# An antibody Fv against a TOBE domain-containing protein

The surface covered by this antibody Fv combined strands and neighbouring loops of a TOBE domain-containing protein from Rhodobacterales. It offered aromatic and aliphatic side chains, exposed backbone and several arginines. All structures and binding effects described here were computed, and however plausible, they remain unmeasured predictions.

Target: MNFLSVTKTADRLMFGDGQSVAASGKLAELPNGNYMAGFRPNHLEIAKHSPDALEFTATLSVTEITGSETFVHLDHHGERWVGLIHGVHSLDIGKPITVHLDPSHVYIFGEDGRLFAPASYALAA

Starting design: VH: QVHLQQSGAELMKPGASVKISCKATGYTITDYFLEWVKQRPGHGLEWLGEILAIDGDTHYNEKFKGKATFTTDTSSNTAYMQLSSLTSEDSAVYYCSRGIEVGTLAYWGQGTSVTVSS VL: DIVMTQATPSIPVTPGESVSISCRSNKSLLLSNGNNLLYWFLQRPGQSPRLLIFRASNRASGVPDRFSGSGSGTAFTLRISRVEAADVGIYFCLQNLGLTPTFGAGTKLELK

Computed backbone of the complex, before any changes:
């Protein structure tokens, strides 16, 4: 699972790059402070499939090819992310790429690893 | 106090299946990852995979896909691992663990010995 | 999978000695933020593993300061100063950079 630092500020989850999403339901009740957003590699995509998708720039560091799937290792502000890319893609190690994440696939954890919200609850629009 | 209590030792025949339990007390299993680890003498430790009990999301070590299956029962605060089509290579001690990657504390069950007779 | 190698299977020690345990990976575990995704565990005889060191150099809660981790990239060292009888057991390194976490084969610390 990949992780991303987020900050709860009132009714918003702030991603530190100007992006934010509404903290609704149980997430609205969380104390303000720092949390970790978690997401699986298969939900990190090169293509934007939703207008609500979060956008991140990351640097490609390593690729792992398994059958028809390519796993990419990315550096996002010093943290390791893994993405799953379907098909065969050109590999430009050390160059920035833009990746997308639908916020509906995000888990919210505390810094001690406690899960506060599963994906189905975390970022309801 | 966080505690993980595993089921007792199992003596199994080749080709059978076995289900190991891991009962959590002191926390709710839907709040954390739960992980499974295999230990054979002379082969060290092997990570089998993990489960998020809240939605059943799993990640298996590719080597053990089809061998190990993780489930949970949130009403009893218990995780399970089933091993199928047992061979002598499955003879090991199996551990459940909470938060192997998380923080400064990792909690481990006491281990369950599985012996597959030849 | 990333392969973790602990080349020394056993180290005999006398209480009060200092000892170093090595672990190597076939791929760099270093992130650009300076963290290494490497972890050290101790398994005492008849017990479950216990986390000692996380992210190469950070002691887990309740671990004495005579345990220290060092190294970066592909080569790592666990140092134990003033070894005590309670330190006997098997020491494992673990990487968590790859798709699958993997352990070294272990290094057994034994009293002479």
């Amino acid at each position: 699972m990949n992780f991303l630092s987020v900050t709860k500020t009132a009714d918003r989850l702030m991603f530190g790059d100007g992006q934010s999403v509404a903290a609704s339901g149980k997430l609205a009740e969380l104390p303000n402070g720092n949390y970790m957003a978690g997401f699986r590699p298969n939900h990190l995509e090169i293509a934007k499939h939703s207008p609500d998708a979060l956008e991140f720039t990351a640097t490609l560091s390593v690729t792992e090819i398994t059958g028809s799937e390519t796993f990419v290792h990315l550096d996002h502000h010093g943290e390791r992310w893994v993405g799953l890319i379907h098909g065969v893609h050109s590999l430009d190690i050390g160059k920035p790429i833009t990746v997308h994440l639908d916020p509906s696939h995000v888990y919210i954890f505390g810094e001690d690893g406690r899960l506060f919200a599963p994906a189905s609850y975390a970022l309801a629009a | 106090q966080v505690h993980l209590q595993q089921s007792g030792a199992e003596l199994m025949k080749p080709g059978a299946s076995v289900k190991i339990s891991c009962k959590a007390t002191g926390y709710t299993i839907t709040d954390y990852f739960l992980e499974w680890v295999k230990q054979r003498p002379g082969h060290g430790l092997e990570w089998l995979g993990e489960i998020l009990a809240i939605d059943g999301d799993t990640h298996y070590n590719e080597k053990f896909k089809g061998k190990a299956t993780f489930t949970t029962d949130t009403s009893s605060n218990t995780a399970y691992m089933q091993l199928s089509s047992l061979t002598s290579e499955d003879s090991a001690v199996y551990y459940c663990s909470r938060g192997i990657e998380v923080g400064t504390l990792a909690y481990w069950g006491q281990g369950t010995s599985v012996t597959v007779s030849s | 999978d990333i392969v973790m190698t602990q080349a020394t299977p056993s180290i005999p020690v006398t209480p009060g000695e200092s000892v170093s345990i090595s672990c190597r990976s076939n791929k760099s575990l270093l992130l650009s933020n300076g963290n290494n995704l490497l972890y050290w565990f101790l398994q005492r005889p008849g017990q479950s593993p216990r986390l000692l060191i996380f992210r190469a150099s950070n002691r887990a809660s309740g671990v004495p300061d005579r345990f220290s981790g060092s190294g970066s990239g592909t080569a790592f060292t666990l140092r134990i100063s003033r070894v005590e009888a309670a330190d006997v057991g098997i020491y494992f390194c673990l990487q968590n950079l790859g798709l699958t976490p993997t352990f070294g084969a272990g290094t057994k610390l034994e009293l002479k």

Numbering runs sequentially along each chain, and antibody residues are marked heavy or light. Initially, the heavy chain covered target Tyr107, Phe109 and the loop from Gly113 to Pro118, and formed salt bridges with target Arg40. The light chain lay around target Gly78 to Val82. Each round modified the running best, at first the starting design.

## Round 1: heavy Tyr32Phe

Heavy Tyr32Phe was predicted to be tolerated, with no clear gain, and was not kept. Both rings rested against target Gly113 and Arg114, suggesting that the hydroxyl contributed little.

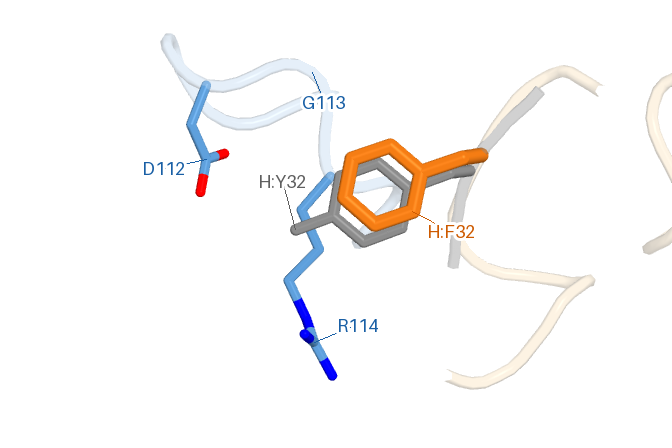
Heavy Tyr32Phe near target Asp112, Gly113 and Arg114, with the old side chain gray, the new one orange and target residues blue. These views use one predicted model apiece and draw its polar contacts as dashes; the text follows the consensus of the predictions, so the two can differ.

## Round 2: heavy Asp57Asn

Heavy Asp57Asn gave a poorer predicted binder and was dropped. The aspartate in CDR-H2 had formed a salt bridge with target Arg40, whereas asparagine only grazed Arg40 and Tyr107. Heavy Val102 also left target Gly113. Since the two side chains are similar in size, the missing charge was the likely cause.

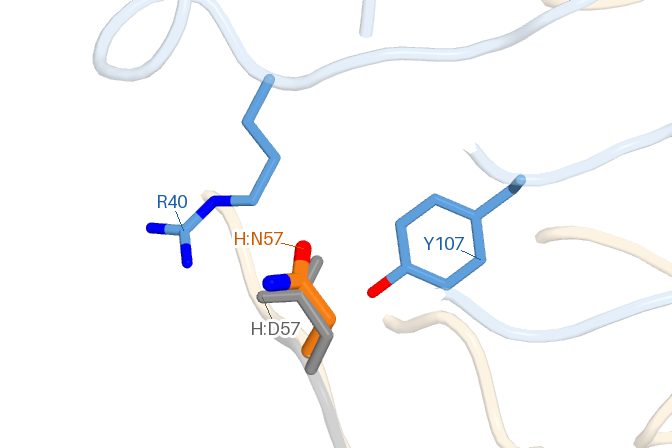
Heavy Asp57Asn with target Arg40 and Tyr107.

## Round 3: light Leu31Val

With light Leu31Val, predicted binding was about the same, so leucine stayed. The shorter CDR-L1 side chain lay against target Glu79 instead of Arg80, and the pose shifted. Light Ser32 gained packing on target His77 but lost its hydrogen bond to Asp75, while heavy Glu50 lost its salt bridge with target Arg40. Gains and losses may have cancelled.

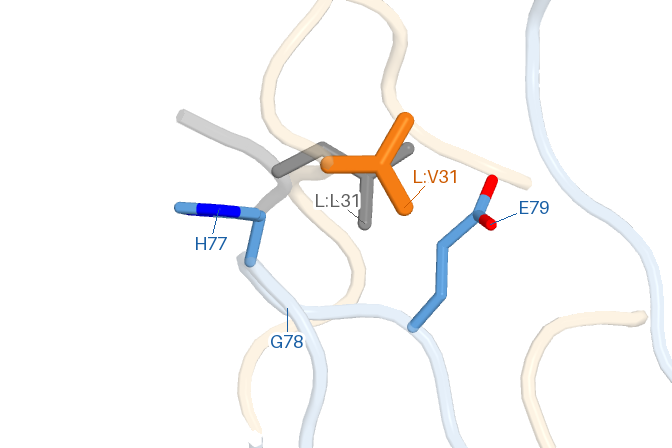
Light Leu31Val near target His77, Gly78 and Glu79, with the old binder overlaid on the new pose.

## Round 4: heavy Glu101Arg

Heavy Glu101Arg was predicted to be advantageous and became the running best. The glutamate in CDR-H3 had made no steady contact, but arginine reached target Phe3. Its long side chain and flat, charged tip suit an aromatic neighbour, which may explain the gain. The pose also moved, and heavy Asp55 replaced heavy Glu50 as a salt-bridge partner of target Arg40.

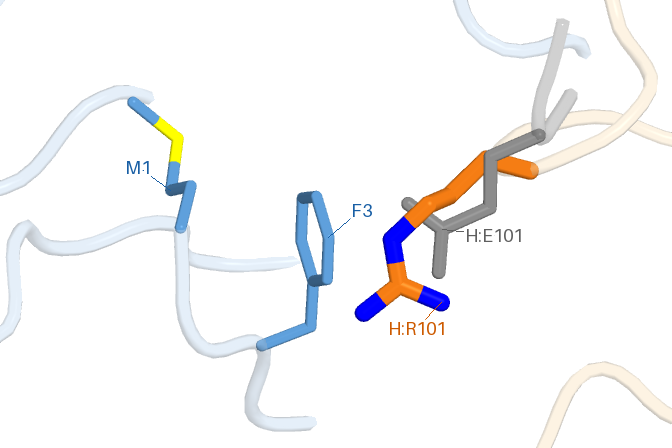
Heavy Glu101Arg with target Met1 and Phe3.

## Round 5: heavy Asp55Ser and Val102Ser

Together, heavy Asp55Ser and Val102Ser made a far poorer predicted binder and were discarded. Heavy Asp55 had paired with target Arg40 and both hydrogen-bonded to and packed against Tyr107, while heavy Val102 had touched target Phe3. The serines removed charge and nonpolar surface, but the variant could not be placed reliably, and neither change could be blamed alone.

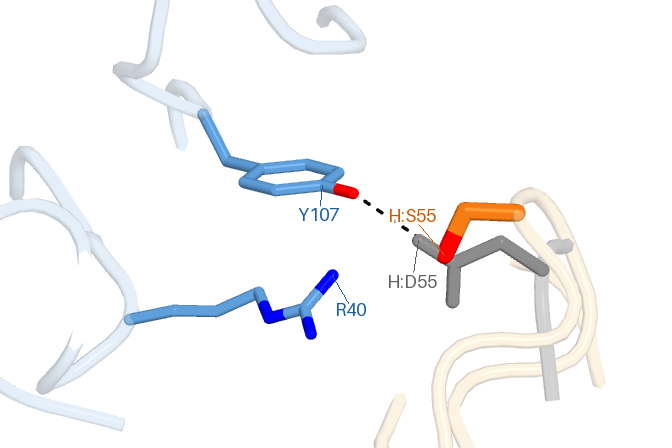
Heavy Asp55Ser with target Arg40 and Tyr107.

## Round 6: light Leu99Phe

Light Leu99Phe was predicted to be tolerated but left the running best unchanged. The CDR-L3 leucine had packed against target Val82, and phenylalanine also reached Pro41. This site apparently had room for a larger hydrophobic group without rewarding it.

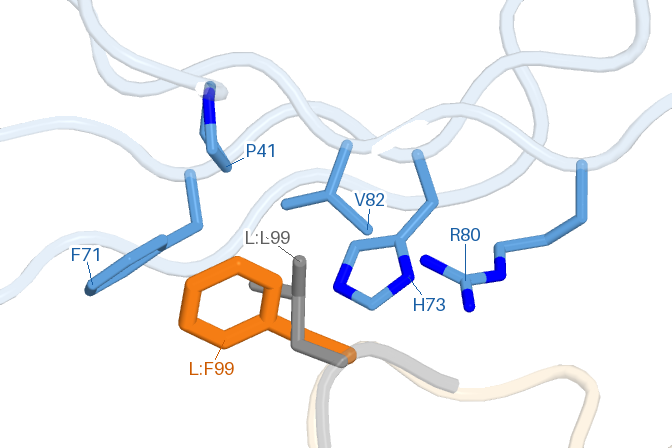
Light Leu99Phe near target Pro41, Phe71, His73, Arg80 and Val82, with the old binder overlaid on the new pose.

## Round 7: light Leu97Asp

Light Leu97Asp produced a better predicted binder and was carried forward. By this stage the CDR-L3 leucine only brushed target Gly78, Glu79 and Arg80. Aspartate packed against Arg80 and formed a salt bridge with it. A polar partner probably suited this arginine better, even though heavy Asp55 lost its bridge to target Arg40.

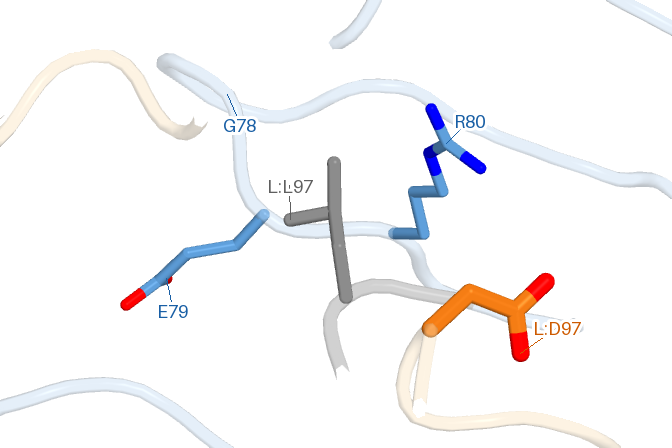
Light Leu97Asp with target Gly78, Glu79 and Arg80.

## Round 8: heavy Asp55Tyr and Val102Tyr

The combination of heavy Asp55Tyr and Val102Tyr was predicted to be severely damaging and was rejected. Heavy Asp55 had engaged target Tyr107 and Ala122, and heavy Val102 had rested on target Phe3. Bulky rings may have disrupted either site, but no dependable pose emerged to show how.

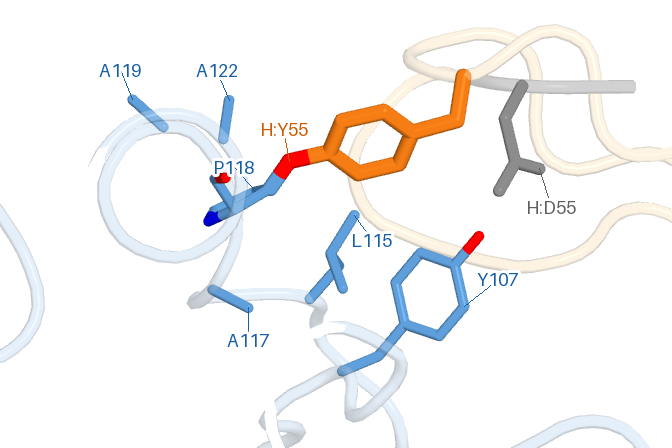
Heavy Asp55Tyr with target Tyr107, Leu115, Pro118 and Ala122.

## Round 9: heavy Thr58His and light Asp97Asn

Heavy Thr58His with light Asp97Asn yielded a better predicted binder, and both entered the running best. Neither residue at heavy position 58 contacted the target steadily. Light Asn97 gave up the salt bridge but hydrogen-bonded to the backbone of target Gly78 and Arg80, and packed against Glu79 and Arg80. Light Ser32 gained a backbone hydrogen bond with target His77.

Unlike a carboxylate, an amide can donate hydrogen bonds as well as accept them, and target Glu79 would not repel it. That offered a plausible explanation, although neither change was tested alone.

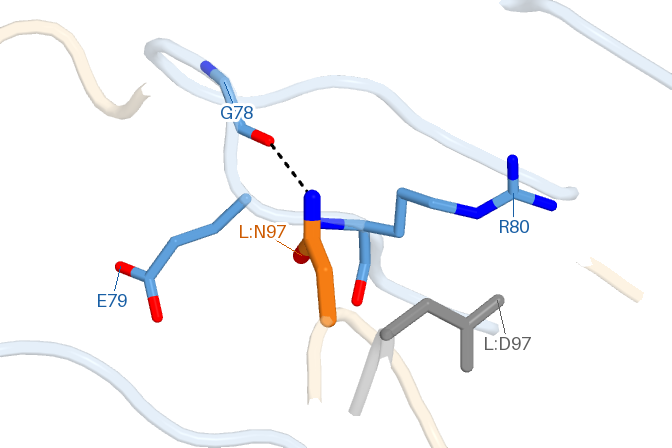
Light Asp97Asn with target Gly78, Glu79 and Arg80.

## Round 10: heavy Tyr32Ala and Asp55Tyr

Heavy Tyr32Ala and Asp55Tyr were jointly predicted to be very damaging, and neither was retained. The first removed the ring that had covered target Gly113 and Arg114, and the second replaced a hydrogen-bond partner of target Tyr107. The resulting pose was too uncertain to interpret, and either change could have been responsible.

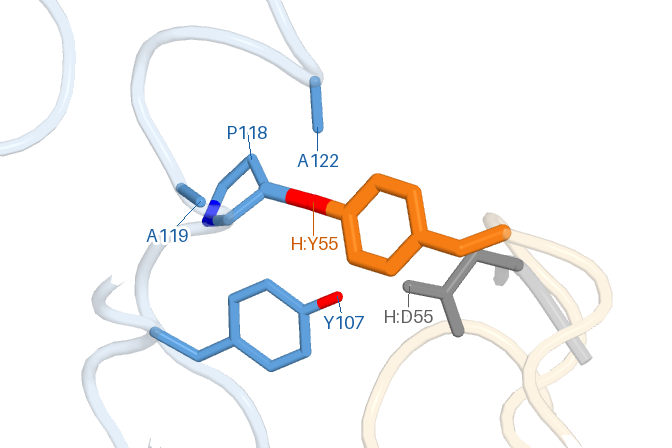
Heavy Asp55Tyr with target Tyr107, Pro118, Ala119 and Ala122.

## Round 11: heavy Asp55Leu

Heavy Asp55Leu alone gave a much poorer predicted binder and was set aside. Leucine could not keep the hydrogen bond to target Tyr107 and lay against Ala122 and Leu123 instead. In the shifted pose, heavy Leu52, Ile54 and Arg101 lost packing on target Phe109, Leu115 and Phe3, respectively. Heavy Asp57 picked up a hydrogen bond to target Tyr107, apparently without compensating.

Heavy Asp55 therefore seemed to hold its neighbours in position, a reading consistent with the earlier serine and tyrosine variants.

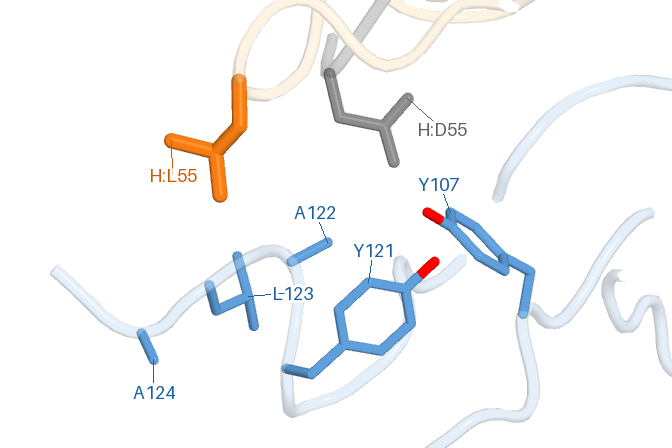
Heavy Asp55Leu with target Tyr107, Tyr121, Ala122 and Leu123.

## Round 12: heavy Leu52Ala and Ile54Leu

Pairing heavy Leu52Ala with Ile54Leu was predicted to be highly damaging, so the running best stood. Heavy Leu52 had covered target Tyr107, Phe109 and Leu115, while heavy Ile54 had met target Leu115 and Pro118. Their replacements made only glancing contact, alanine with target Leu115 and leucine with Ala117. This hydrophobic patch probably required a close fit, though the effects of size and branching were not separated.

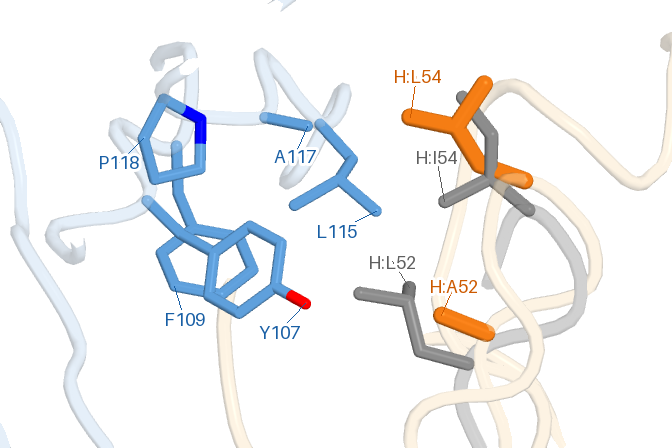
Heavy Leu52Ala and Ile54Leu with target Tyr107, Phe109, Leu115, Ala117 and Pro118.

## Round 13: light Asn35Lys and Asn97Leu

Light Asn35Lys plus Asn97Leu resulted in a far poorer predicted binder and went no further. Light position 35 made no steady contact before or after. Light Leu97 still touched target Arg80, but the backbone hydrogen bonds to Gly78 and Arg80 disappeared, as did packing between heavy Arg101 and target Phe3. This fitted a preference for polarity at light position 97, although the lysine may have contributed.

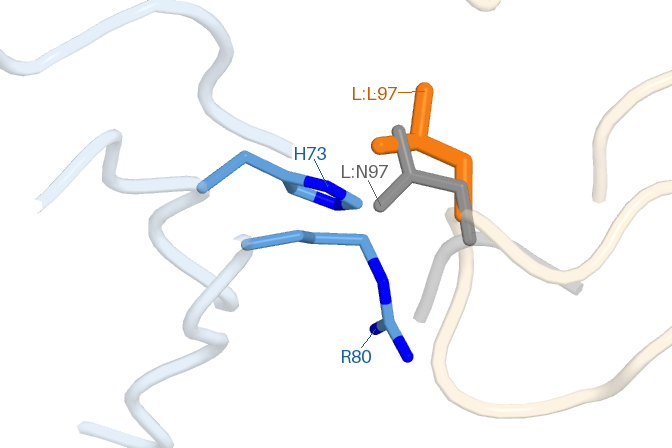
Light Asn97Leu near target His73 and Arg80, with the old binder overlaid on the new pose.

## Round 14: heavy Ala106Asp

Heavy Ala106Asp was predicted to be damaging and was not adopted. Neither side chain at this CDR-H3 position contacted the target steadily, so direct contacts did not explain the result. The effect may have been indirect, since light Ile2, Asn97 and Leu99 lost packing on target Arg80, Glu79 and Asn2, respectively.

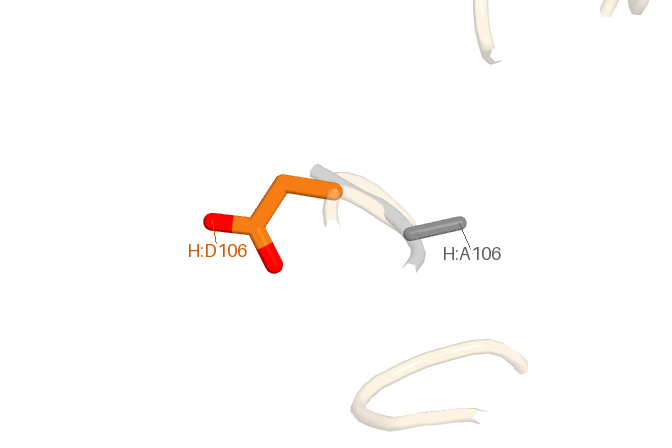
Heavy Ala106Asp, with no target residue close enough to be drawn.

## The final design

The overall best came from round 9 and carried heavy Thr58His, heavy Glu101Arg and light Leu97Asn. It was a far better predicted binder than the starting design, with a confidently modelled interface.

Final design: VH: QVHLQQSGAELMKPGASVKISCKATGYTITDYFLEWVKQRPGHGLEWLGEILAIDGDHHYNEKFKGKATFTTDTSSNTAYMQLSSLTSEDSAVYYCSRGIRVGTLAYWGQGTSVTVSS VL: DIVMTQATPSIPVTPGESVSISCRSNKSLLLSNGNNLLYWFLQRPGQSPRLLIFRASNRASGVPDRFSGSGSGTAFTLRISRVEAADVGIYFCLQNNGLTPTFGAGTKLELK

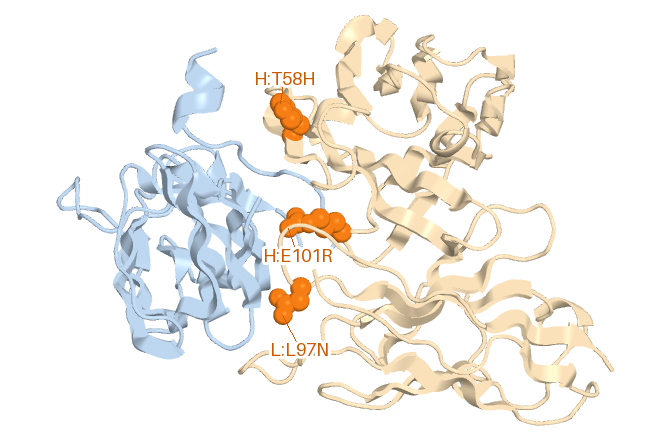
The final complex, with the target pale blue, the binder pale orange and side chains that differ from the start shown as orange spheres.

## What this target wants from a binder

In the heavy chain, the predictions favored aspartate at 55 to hydrogen-bond with target Tyr107, and an acidic residue at 57 facing target Arg40. They also favored the Leu52 and Ile54 pair on the hydrophobic patch around target Phe109 and Leu115, and arginine at 101 against target Phe3. Either tyrosine or phenylalanine served at heavy position 32.

In the light chain, they favored a small polar side chain at 97 beside target Gly78 to Arg80, with asparagine present in the best design. Position 99 accepted leucine or phenylalanine, and position 31 leucine or valine.

The predictions argued against replacing heavy Asp55, neutralizing heavy Asp57, shrinking and reshaping the heavy 52 and 54 pair, or placing aspartate at heavy 106.